Designing an antibody Fv against a Bacillota conserved domain protein

The site on this target, a conserved domain protein from Bacillota, mixes hydrophobic side chains with lysines, amides and exposed backbone across helices and loops. A binder has to cover nonpolar surface without stripping water from polar groups that it cannot pair.

Target sequence: MENIIGISEAARLIGIAEQPLRCMLKSNKCTFGVAYKREGSTRHIYRIDKNALDRCLKGEQNLFKN

Starting Fv: VH: EVQLVESGGGLVQPGGSLKLSCAASGFYFRNFYVHWVRQASGKGLEWVGRIKTKFNNYATAYAASMRGRLTISRDDSKNTAFLQMNSLKSDDTAMYYCVITIVFMPPQWGQGTLVTVSS VL: DIVMTQSPLSLSVTPGEPASISCRSSQSLLDSDGYTYLEWYLQKPGQSPQPLIYLASYRESGVPDRFSGSGSGTDFTLKIIRVEAEDAGTYYCMQGLSDPLTFGQGTRLEIK

Computed backbone of the complex, before any changes:
């Protein structure tokens, strides 16, 4: 079962504010989630894989791409 | 709550050594780079060095003015970073801050610990 | 090393008036990810530096909207629309693009 979470829960788990997390995801540097826009929209959608984030927080996976 | 507390400062004679500690709580310390930044009284901010994470093999970098006299280390199991300073000179007298960063995002600063090098 | 140069080094402002502080870098701070790695700090007397602005223009949480950061490439500006007494202190810019992290010399803001 996929476990996708939003910005608010992910920011709380990491211990950072939501705006920095949005910036991180939009930079395409994160291993645990993505930011994208649907065609015709000006708003970003954020999808975070909680299992991947948990591995990062446990020190089993790097938060950031090389 | 997020906290950074430096300790280990004090008075030391020229040529002496000190080991500073930065104790962290309330967050996943292992995922953050740790920097040391100093400020002499009435002066600006000067970066002295940093240590990366486990995924970067704990790679360190040091300011050229301090190279050869510093060792930065960390113990992620104790949420603590260290700054070992050797061969201290009077112009090393400063407030020393630990600063944590996560890649390019806003850093968290400690309150500082004072190092005084005086004969 | 990337050199950060601030001007002015000292500024005295009447309460309610605007203030503007310039920072210039010896190399572009724009990364390939489209973000510009410039930060602004305020250090009040007897305190550690407090973050104000990150990525050139993003306000840190809790920072009043009278503060704004702008600029691109190598030239950056911190503006305060209407200065208040609590804004007194020394302002630093810092580049976060590459080691060593480097700071401007600081700009002391005094309130008349």
């Amino acid at each position: 079962m996929e476990n996708i979470i939003g910005i608010s829960e992910a920011a709380r788990l990491i211990g950072i504010a939501e705006q920095p997390l949005r910036c991180m995801l939009k930079s395409n540097k994160c291993t645990f989630g993505v930011a994208y826009k649907r065609e015709g929209s000006t708003r970003h959608i954020y999808r975070i894989d909680k299992n991947a984030l948990d591995r990062c927080l446990k020190g089993e996976q790097n938060l950031f791409k090389n | 709550e997020v906290q950074l507390v430096e300790s280990g400062g004090g008075l030391v004679q020229p040529g002496g050594s000190l080991k500073l500690s930065c104790a962290a709580s309330g967050f996943y310390f292992r995922n953050f780079y740790v920097h040391w930044v100093r400020q002499a009284s009435g002066k600006g901010l000067e970066w002295v060095g940093r240590i990366k994470t486990k995924f970067n093999n704990y790679a360190t970098a040091y300011a050229a003015s301090m190279r050869g006299r510093l060792t930065i280390s960390r113990d992620d199991s104790k949420n603590t970073a260290f700054l070992q300073m050797n061969s201290l000179k009077s112009d090393d007298t400063a407030m020393y801050y630990c600063v944590i960063t996560i890649v390019f995002m806003p850093p968290q600063w400690g309150q500082g610990t004072l190092v005084t090098v005086s004969s | 090393d990337i050199v950060m140069t601030q001007s002015p080094l000292s500024l005295s402002v009447t309460p309610g008036e605007p203030a503007s502080i310039s920072c210039r870098s010896s190399q572009s701070l724009l990364d390939s990810d489209g973000y510009t790695y410039l930060e602004w700090y305020l250090q009040k007397p007897g305190q550690s530096p407090q973050p104000l602005i990150y990525l050139a223009s993003y306000r840190e949480s809790g920072v009043p909207d009278r503060f704004s950061g702008s600029g691109s490439g190598t030239d950056f500006t911190l503006k305060i629309i209407r200065v208040e007494a609590e804004d007194a202190g020394t302002y630093y810019c810092m580049q976060g693009l590459s080691d060593p992290l480097t700071f401007g010399q600081g700009t002391r803001l005094e309130i008349k």

Every structure and binding outcome here is predicted, and none is measured. Numbering is sequential along each chain. Each mutant is built on and compared with the baseline, the best design so far.

Heavy-chain R30F+F104A puts a ring in CDR-H1 and removes one from CDR-H3. The old residues have no assignable contacts, because the starting Fv cannot be placed reliably on the target. The pair makes for a far better predicted binder and becomes the baseline. F30 rests on target L57 and G59, and A104 on target C23. Added hydrophobic contact and relief of crowding are both plausible, but their shares cannot be separated.

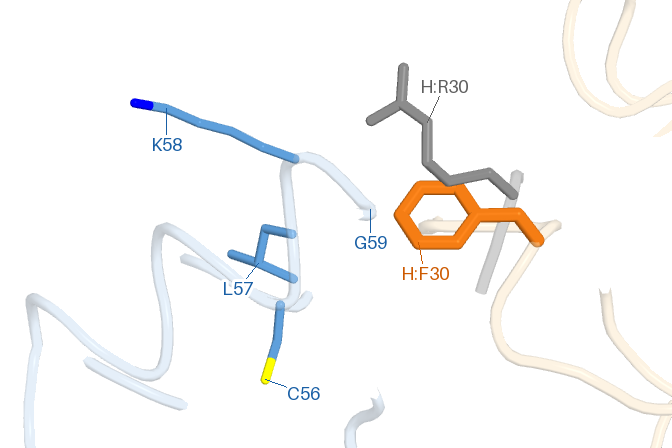
Heavy-chain R30F near target C56, L57, K58 and G59, with the old side chain gray, the new one orange and target residues blue. Throughout, dashed lines are the polar contacts of just the one model drawn; only those that persist from model to model count as bonds in the text.

Heavy-chain P106L replaces a CDR-H3 proline that lies against target P20. It weakens the modelled association and is dropped. The leucine finds no lasting partner, and heavy-chain A104 and M105 lose target C23 and I16, respectively. Proline's restricted backbone may hold the loop in a shape that serves its neighbours.

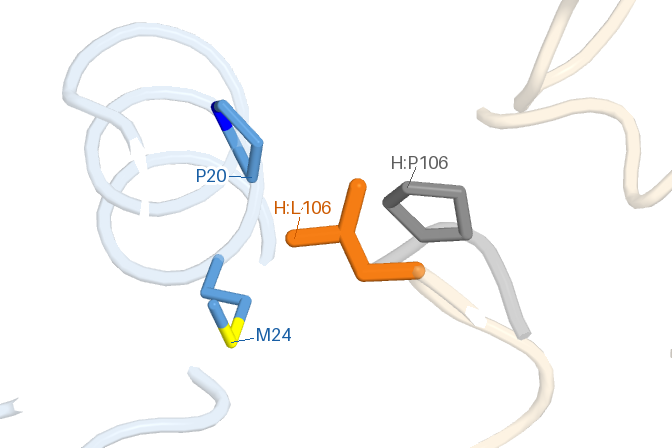
Heavy-chain P106L with target P20 and M24.

Heavy-chain I102M+M105V changes two CDR-H3 residues, the first touching target M24 and F64, the second target I16, P20 and M24. The pair boosts predicted binding and is kept. M102 adds target L63, while V105 keeps target I16 and P20, and heavy-chain A104 picks up target M24. A flexible methionine beside a compact valine may fit this hydrophobic patch more closely.

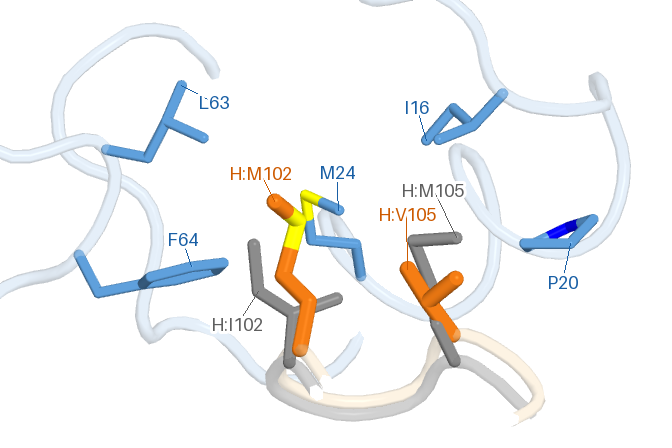
Heavy-chain I102M+M105V with target I16, P20, M24, L63 and F64.

Light-chain Y54N+Y58F alters framework Y54, which covers target Q19 and P20 and hydrogen-bonds to Q19, and CDR-L2 Y58, which meets target Q19 and C23. Binding is expected to be poorer, so both tyrosines stay. F58 keeps its partners, but N54 has none, and the light-chain R59 backbone loses its hydrogen bond to target Q19. The missing ring at 54 is the likelier cause, though it is not isolated.

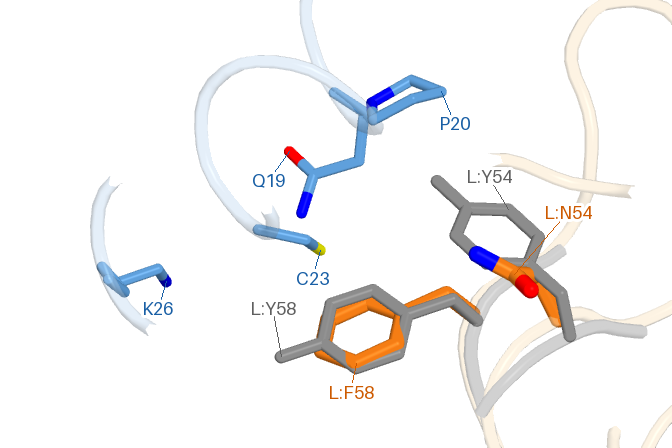
Light-chain Y54N+Y58F with target Q19, P20, C23 and K26.

Heavy-chain V103T + light-chain Y37D changes a CDR-H3 valine lying on target K29 and F64 and a CDR-L1 tyrosine grazing that lysine. The mutant performs worse than the baseline in prediction and is dropped. T103 keeps only target F64, D37 makes no stable contact, and light-chain D31 loses its salt bridge to target K29. The new carboxylate may disturb an already acidic loop, or threonine may be too polar for its surroundings.

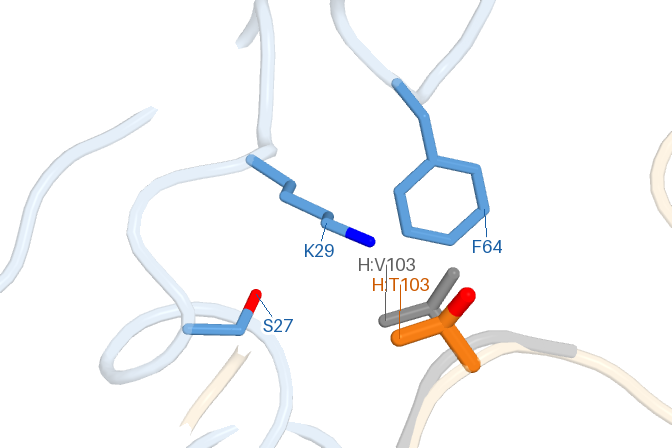
Heavy-chain V103T with target S27, K29 and F64.

Heavy-chain A104F+V105A redistributes bulk in CDR-H3, where A104 touches target C23 and M24 and V105 touches target I16 and P20. This makes for a worse predicted binder and is not kept. F104 meets target M24, S27 and K29, while A105 merely brushes target P20. The ring may displace the loop while the alanine leaves hydrophobic surface uncovered.

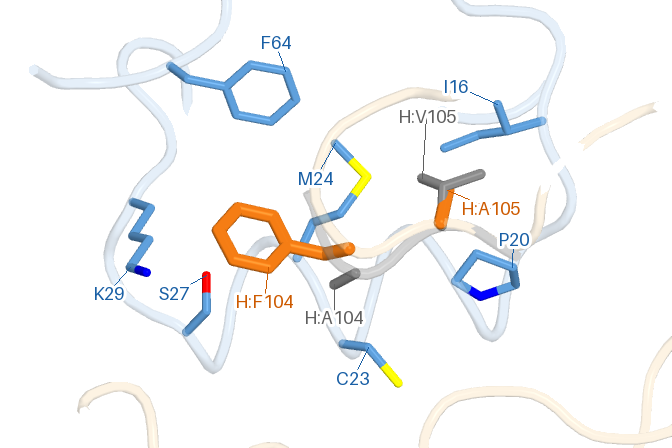
Heavy-chain A104F+V105A with target I16, P20, C23, M24, S27 and K29.

Heavy-chain V103E puts an acid in place of the valine on target K29 and F64. The modelled association is essentially unaltered, and valine stays. Glutamate keeps both contacts and adds a salt bridge to target K29. The cost of partly desolvating the charges may cancel the gain from pairing them.

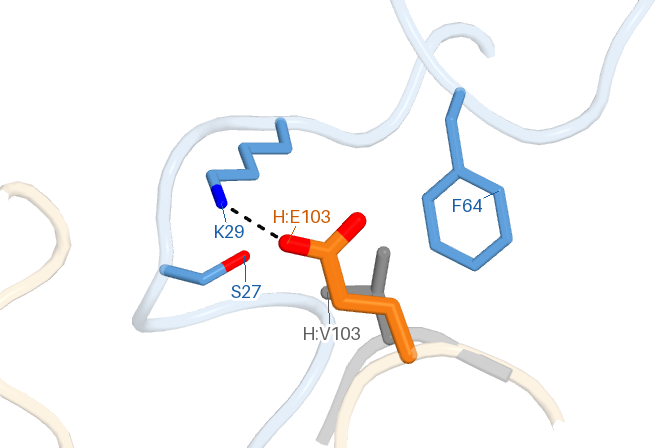
Heavy-chain V103E with target S27, K29 and F64.

Heavy-chain F55L replaces a CDR-H2 ring spanning target G59, Q61 and N62. It sharply reduces predicted binding and is dropped. Leucine reaches only target N62, and heavy-chain K54 loses both its packing on target G59 and its hydrogen bond to that backbone. A broad, flat side chain probably helps seat CDR-H2 against this loop.

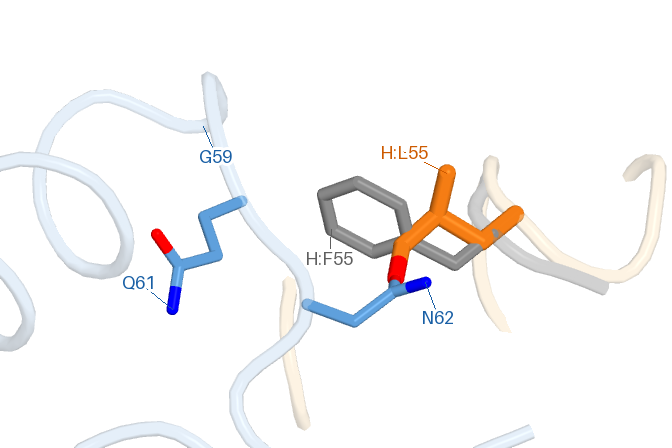
Heavy-chain F55L with target G59, Q61 and N62.

Light-chain Y35N shortens a CDR-L1 residue that contacts target C23, K26 and S27 and hydrogen-bonds to the C23 backbone. Binding is expected to be better, and the mutation joins the baseline. Yet N35 only skims target C23 and S27, light-chain Y54 and R59 lose their hydrogen bonds to target Q19, and heavy-chain V105 leaves target P20. The contacts do not explain the gain.

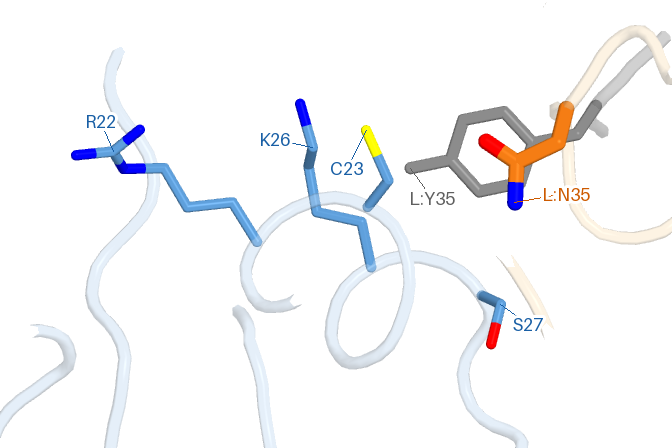
Light-chain Y35N with target R22, C23, K26 and S27.

Heavy-chain T53N changes a CDR-H2 threonine with no persistent target contact. The mutant is predicted to perform far worse than the baseline and is discarded. N53 grazes target N62 and heavy-chain N31 gains a hydrogen bond to it, while heavy-chain F55 slips off target G59. These shifts seem small for such a loss, so threonine may be supporting the loop's shape.

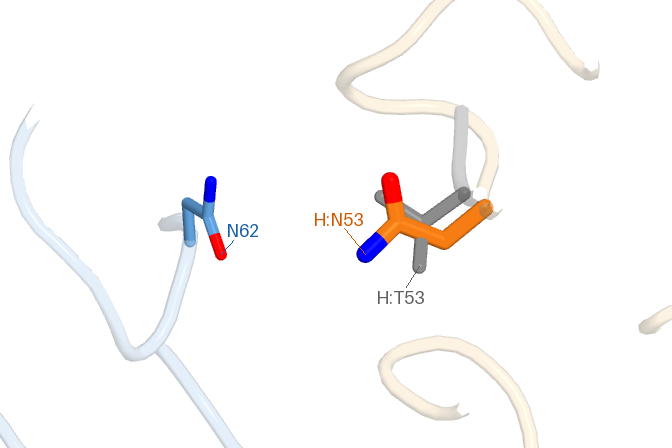
Heavy-chain T53N with target N62.

Heavy-chain Y28E + light-chain Y58V replaces a CDR-H1 tyrosine on target I14 and L57 and the CDR-L2 tyrosine on target Q19 and C23. The pair makes for a far worse predicted binder and is dropped. The Fv no longer has a reliable placement. Removing two aromatic contacts and putting a charge beside hydrophobic residues could explain this, but neither mutation can be blamed alone.

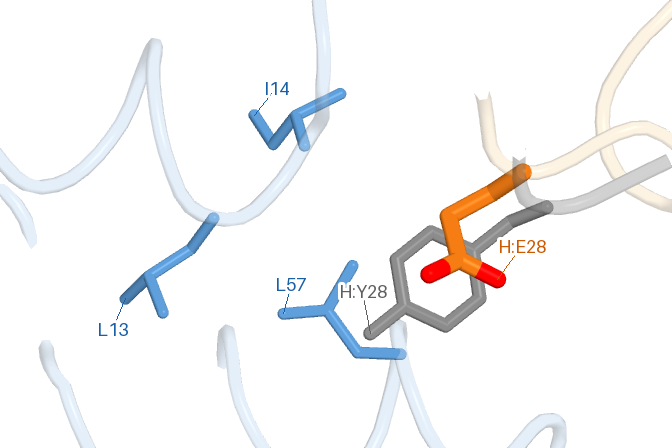
Heavy-chain Y28E with target L13, I14 and L57.

Heavy-chain N31L swaps a CDR-H1 amide resting on target L63 for a hydrocarbon of similar size. It strengthens the modelled association and is carried forward. L31 has the same partner, so the gain probably comes from chemistry: leucine can sit against leucine without burying a polar group.

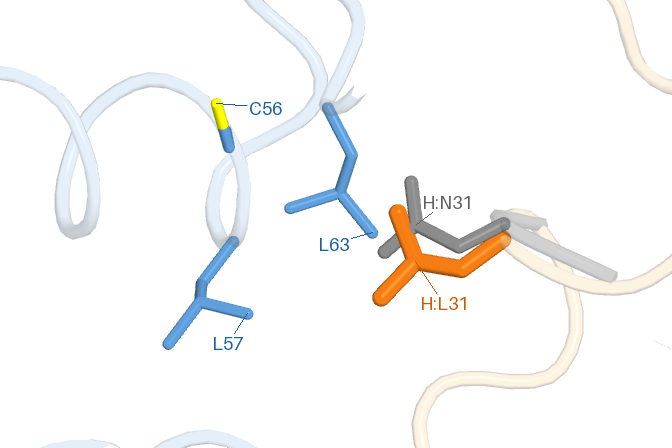
Heavy-chain N31L with target C56, L57 and L63.

Heavy-chain Y28F + light-chain L55F takes the hydroxyl from the ring on target I14 and L57 and enlarges a CDR-L2 leucine on target C23. The pair reduces predicted binding and is not kept. Both phenylalanines retain the old partners, so the contacts leave the loss unexplained.

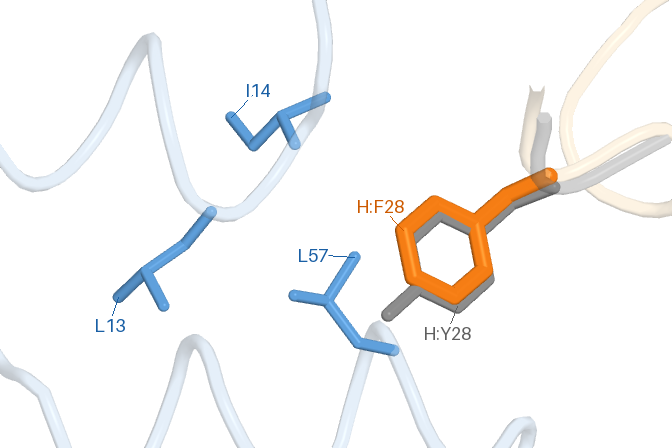
Heavy-chain Y28F with target L13, I14 and L57.

Heavy-chain V105Y + light-chain Y54A adds a ring where valine touches target I16 and removes the ring on target P20. Binding is expected to be much poorer, and the baseline stands. Y105 reaches target I16, P20 and M24, A54 falls out of contact, and light-chain Y58 trades target C23 for P20. The new ring may crowd the interface or fail to replace the support of the old one.

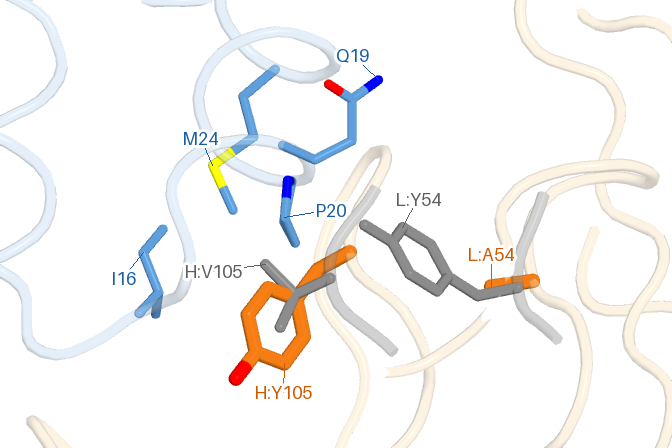
Heavy-chain V105Y + light-chain Y54A with target I16, Q19, P20 and M24.

Heavy-chain F55W+V103I enlarges the ring on target G59, Q61 and N62 and the valine now touching only target F64. The mutant is predicted to perform on par with the baseline and is not adopted. W55 covers target E60, Q61 and N62, and I103 stays on target F64, though heavy-chain K54 and M102 lose packing on target G59 and L63, respectively. Tryptophan may preserve the flat face that leucine lacks.

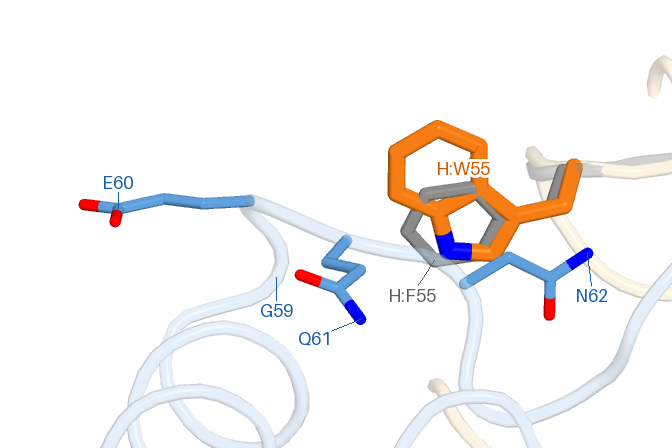
Heavy-chain F55W with target G59, E60, Q61 and N62.

Heavy-chain F30W enlarges the CDR-H1 ring on target L57 and G59. It makes for a worse predicted binder, so phenylalanine stays. W30 retains only target L57, suggesting that the indole is too large to settle against the glycine.

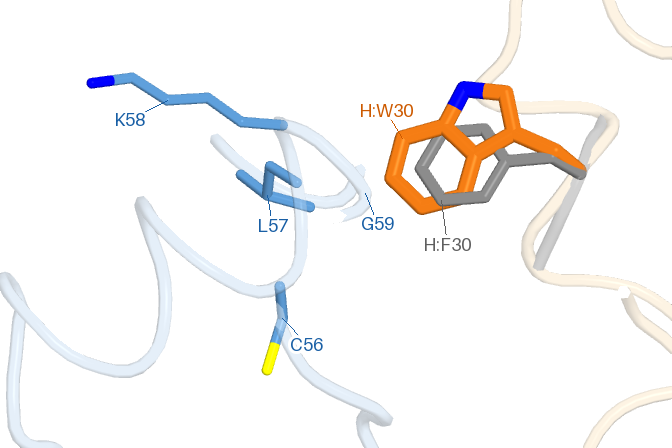
Heavy-chain F30W with target C56, L57, K58 and G59.

Light-chain N35H replaces the asparagine that skims target C23 and S27. The modelled association is about the same, and asparagine stays. Histidine sits against both residues and restores the hydrogen bond to the target C23 backbone, while heavy-chain V105 loses target I16. These changes may offset each other.

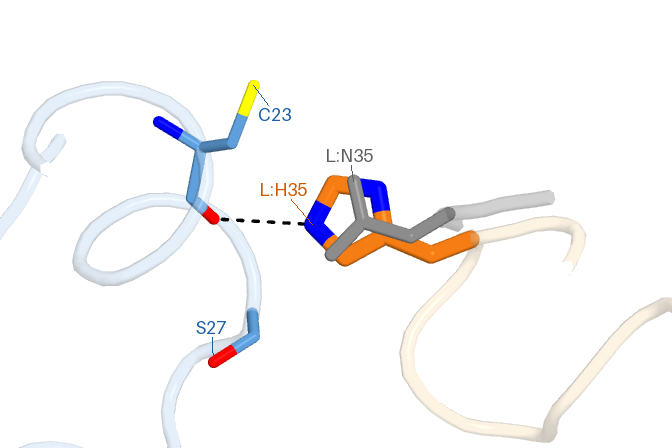
Light-chain N35H with target C23 and S27.

The best design overall carries heavy-chain R30F+N31L+I102M+F104A+M105V and light-chain Y35N. It is predicted to bind far better than the starting Fv, with a confidently modelled interface.

Final Fv: VH: EVQLVESGGGLVQPGGSLKLSCAASGFYFFLFYVHWVRQASGKGLEWVGRIKTKFNNYATAYAASMRGRLTISRDDSKNTAFLQMNSLKSDDTAMYYCVITMVAVPPQWGQGTLVTVSS VL: DIVMTQSPLSLSVTPGEPASISCRSSQSLLDSDGNTYLEWYLQKPGQSPQPLIYLASYRESGVPDRFSGSGSGTDFTLKIIRVEAEDAGTYYCMQGLSDPLTFGQGTRLEIK

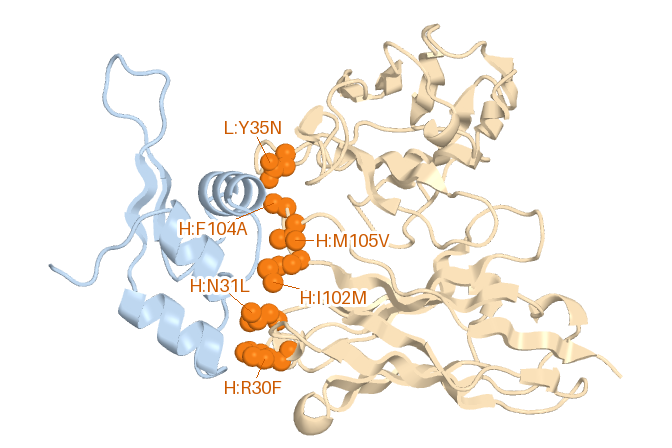
The final complex, with the target pale blue, the binder pale orange and side chains that differ from the start as orange spheres.

The predictions favor a mainly hydrophobic heavy-chain surface with closely matched side-chain sizes. In CDR-H1, that means Y28 and F30 around target L57 and leucine at 31 against target L63. In CDR-H2, it means an aromatic residue at 55 over target Q61 and N62, with T53 retained and K54 bonding to the target G59 backbone. CDR-H3 does best with methionine at 102, compact residues at 104 and 105, and proline at 106, together covering target I16, P20, C23, M24, L63 and F64. Heavy-chain 103 is more permissive and accepts glutamate without benefit.

On the light chain, the favored design keeps Y54, L55 and Y58 against the target helix bearing Q19, P20 and C23, and pairs D31 and D33 with target K29. Asparagine or histidine is preferred to tyrosine at light-chain 35. The predictions argue against leucine at heavy-chain 55 or 106, asparagine at heavy-chain 53 and tryptophan at heavy-chain 30. Rings at heavy-chain 104 or 105 and replacement of heavy-chain Y28 or light-chain Y54 and Y58 also look unfavorable, though that evidence comes only from paired mutations. An extra hydrogen bond or salt bridge is not enough reason to expect tighter binding here.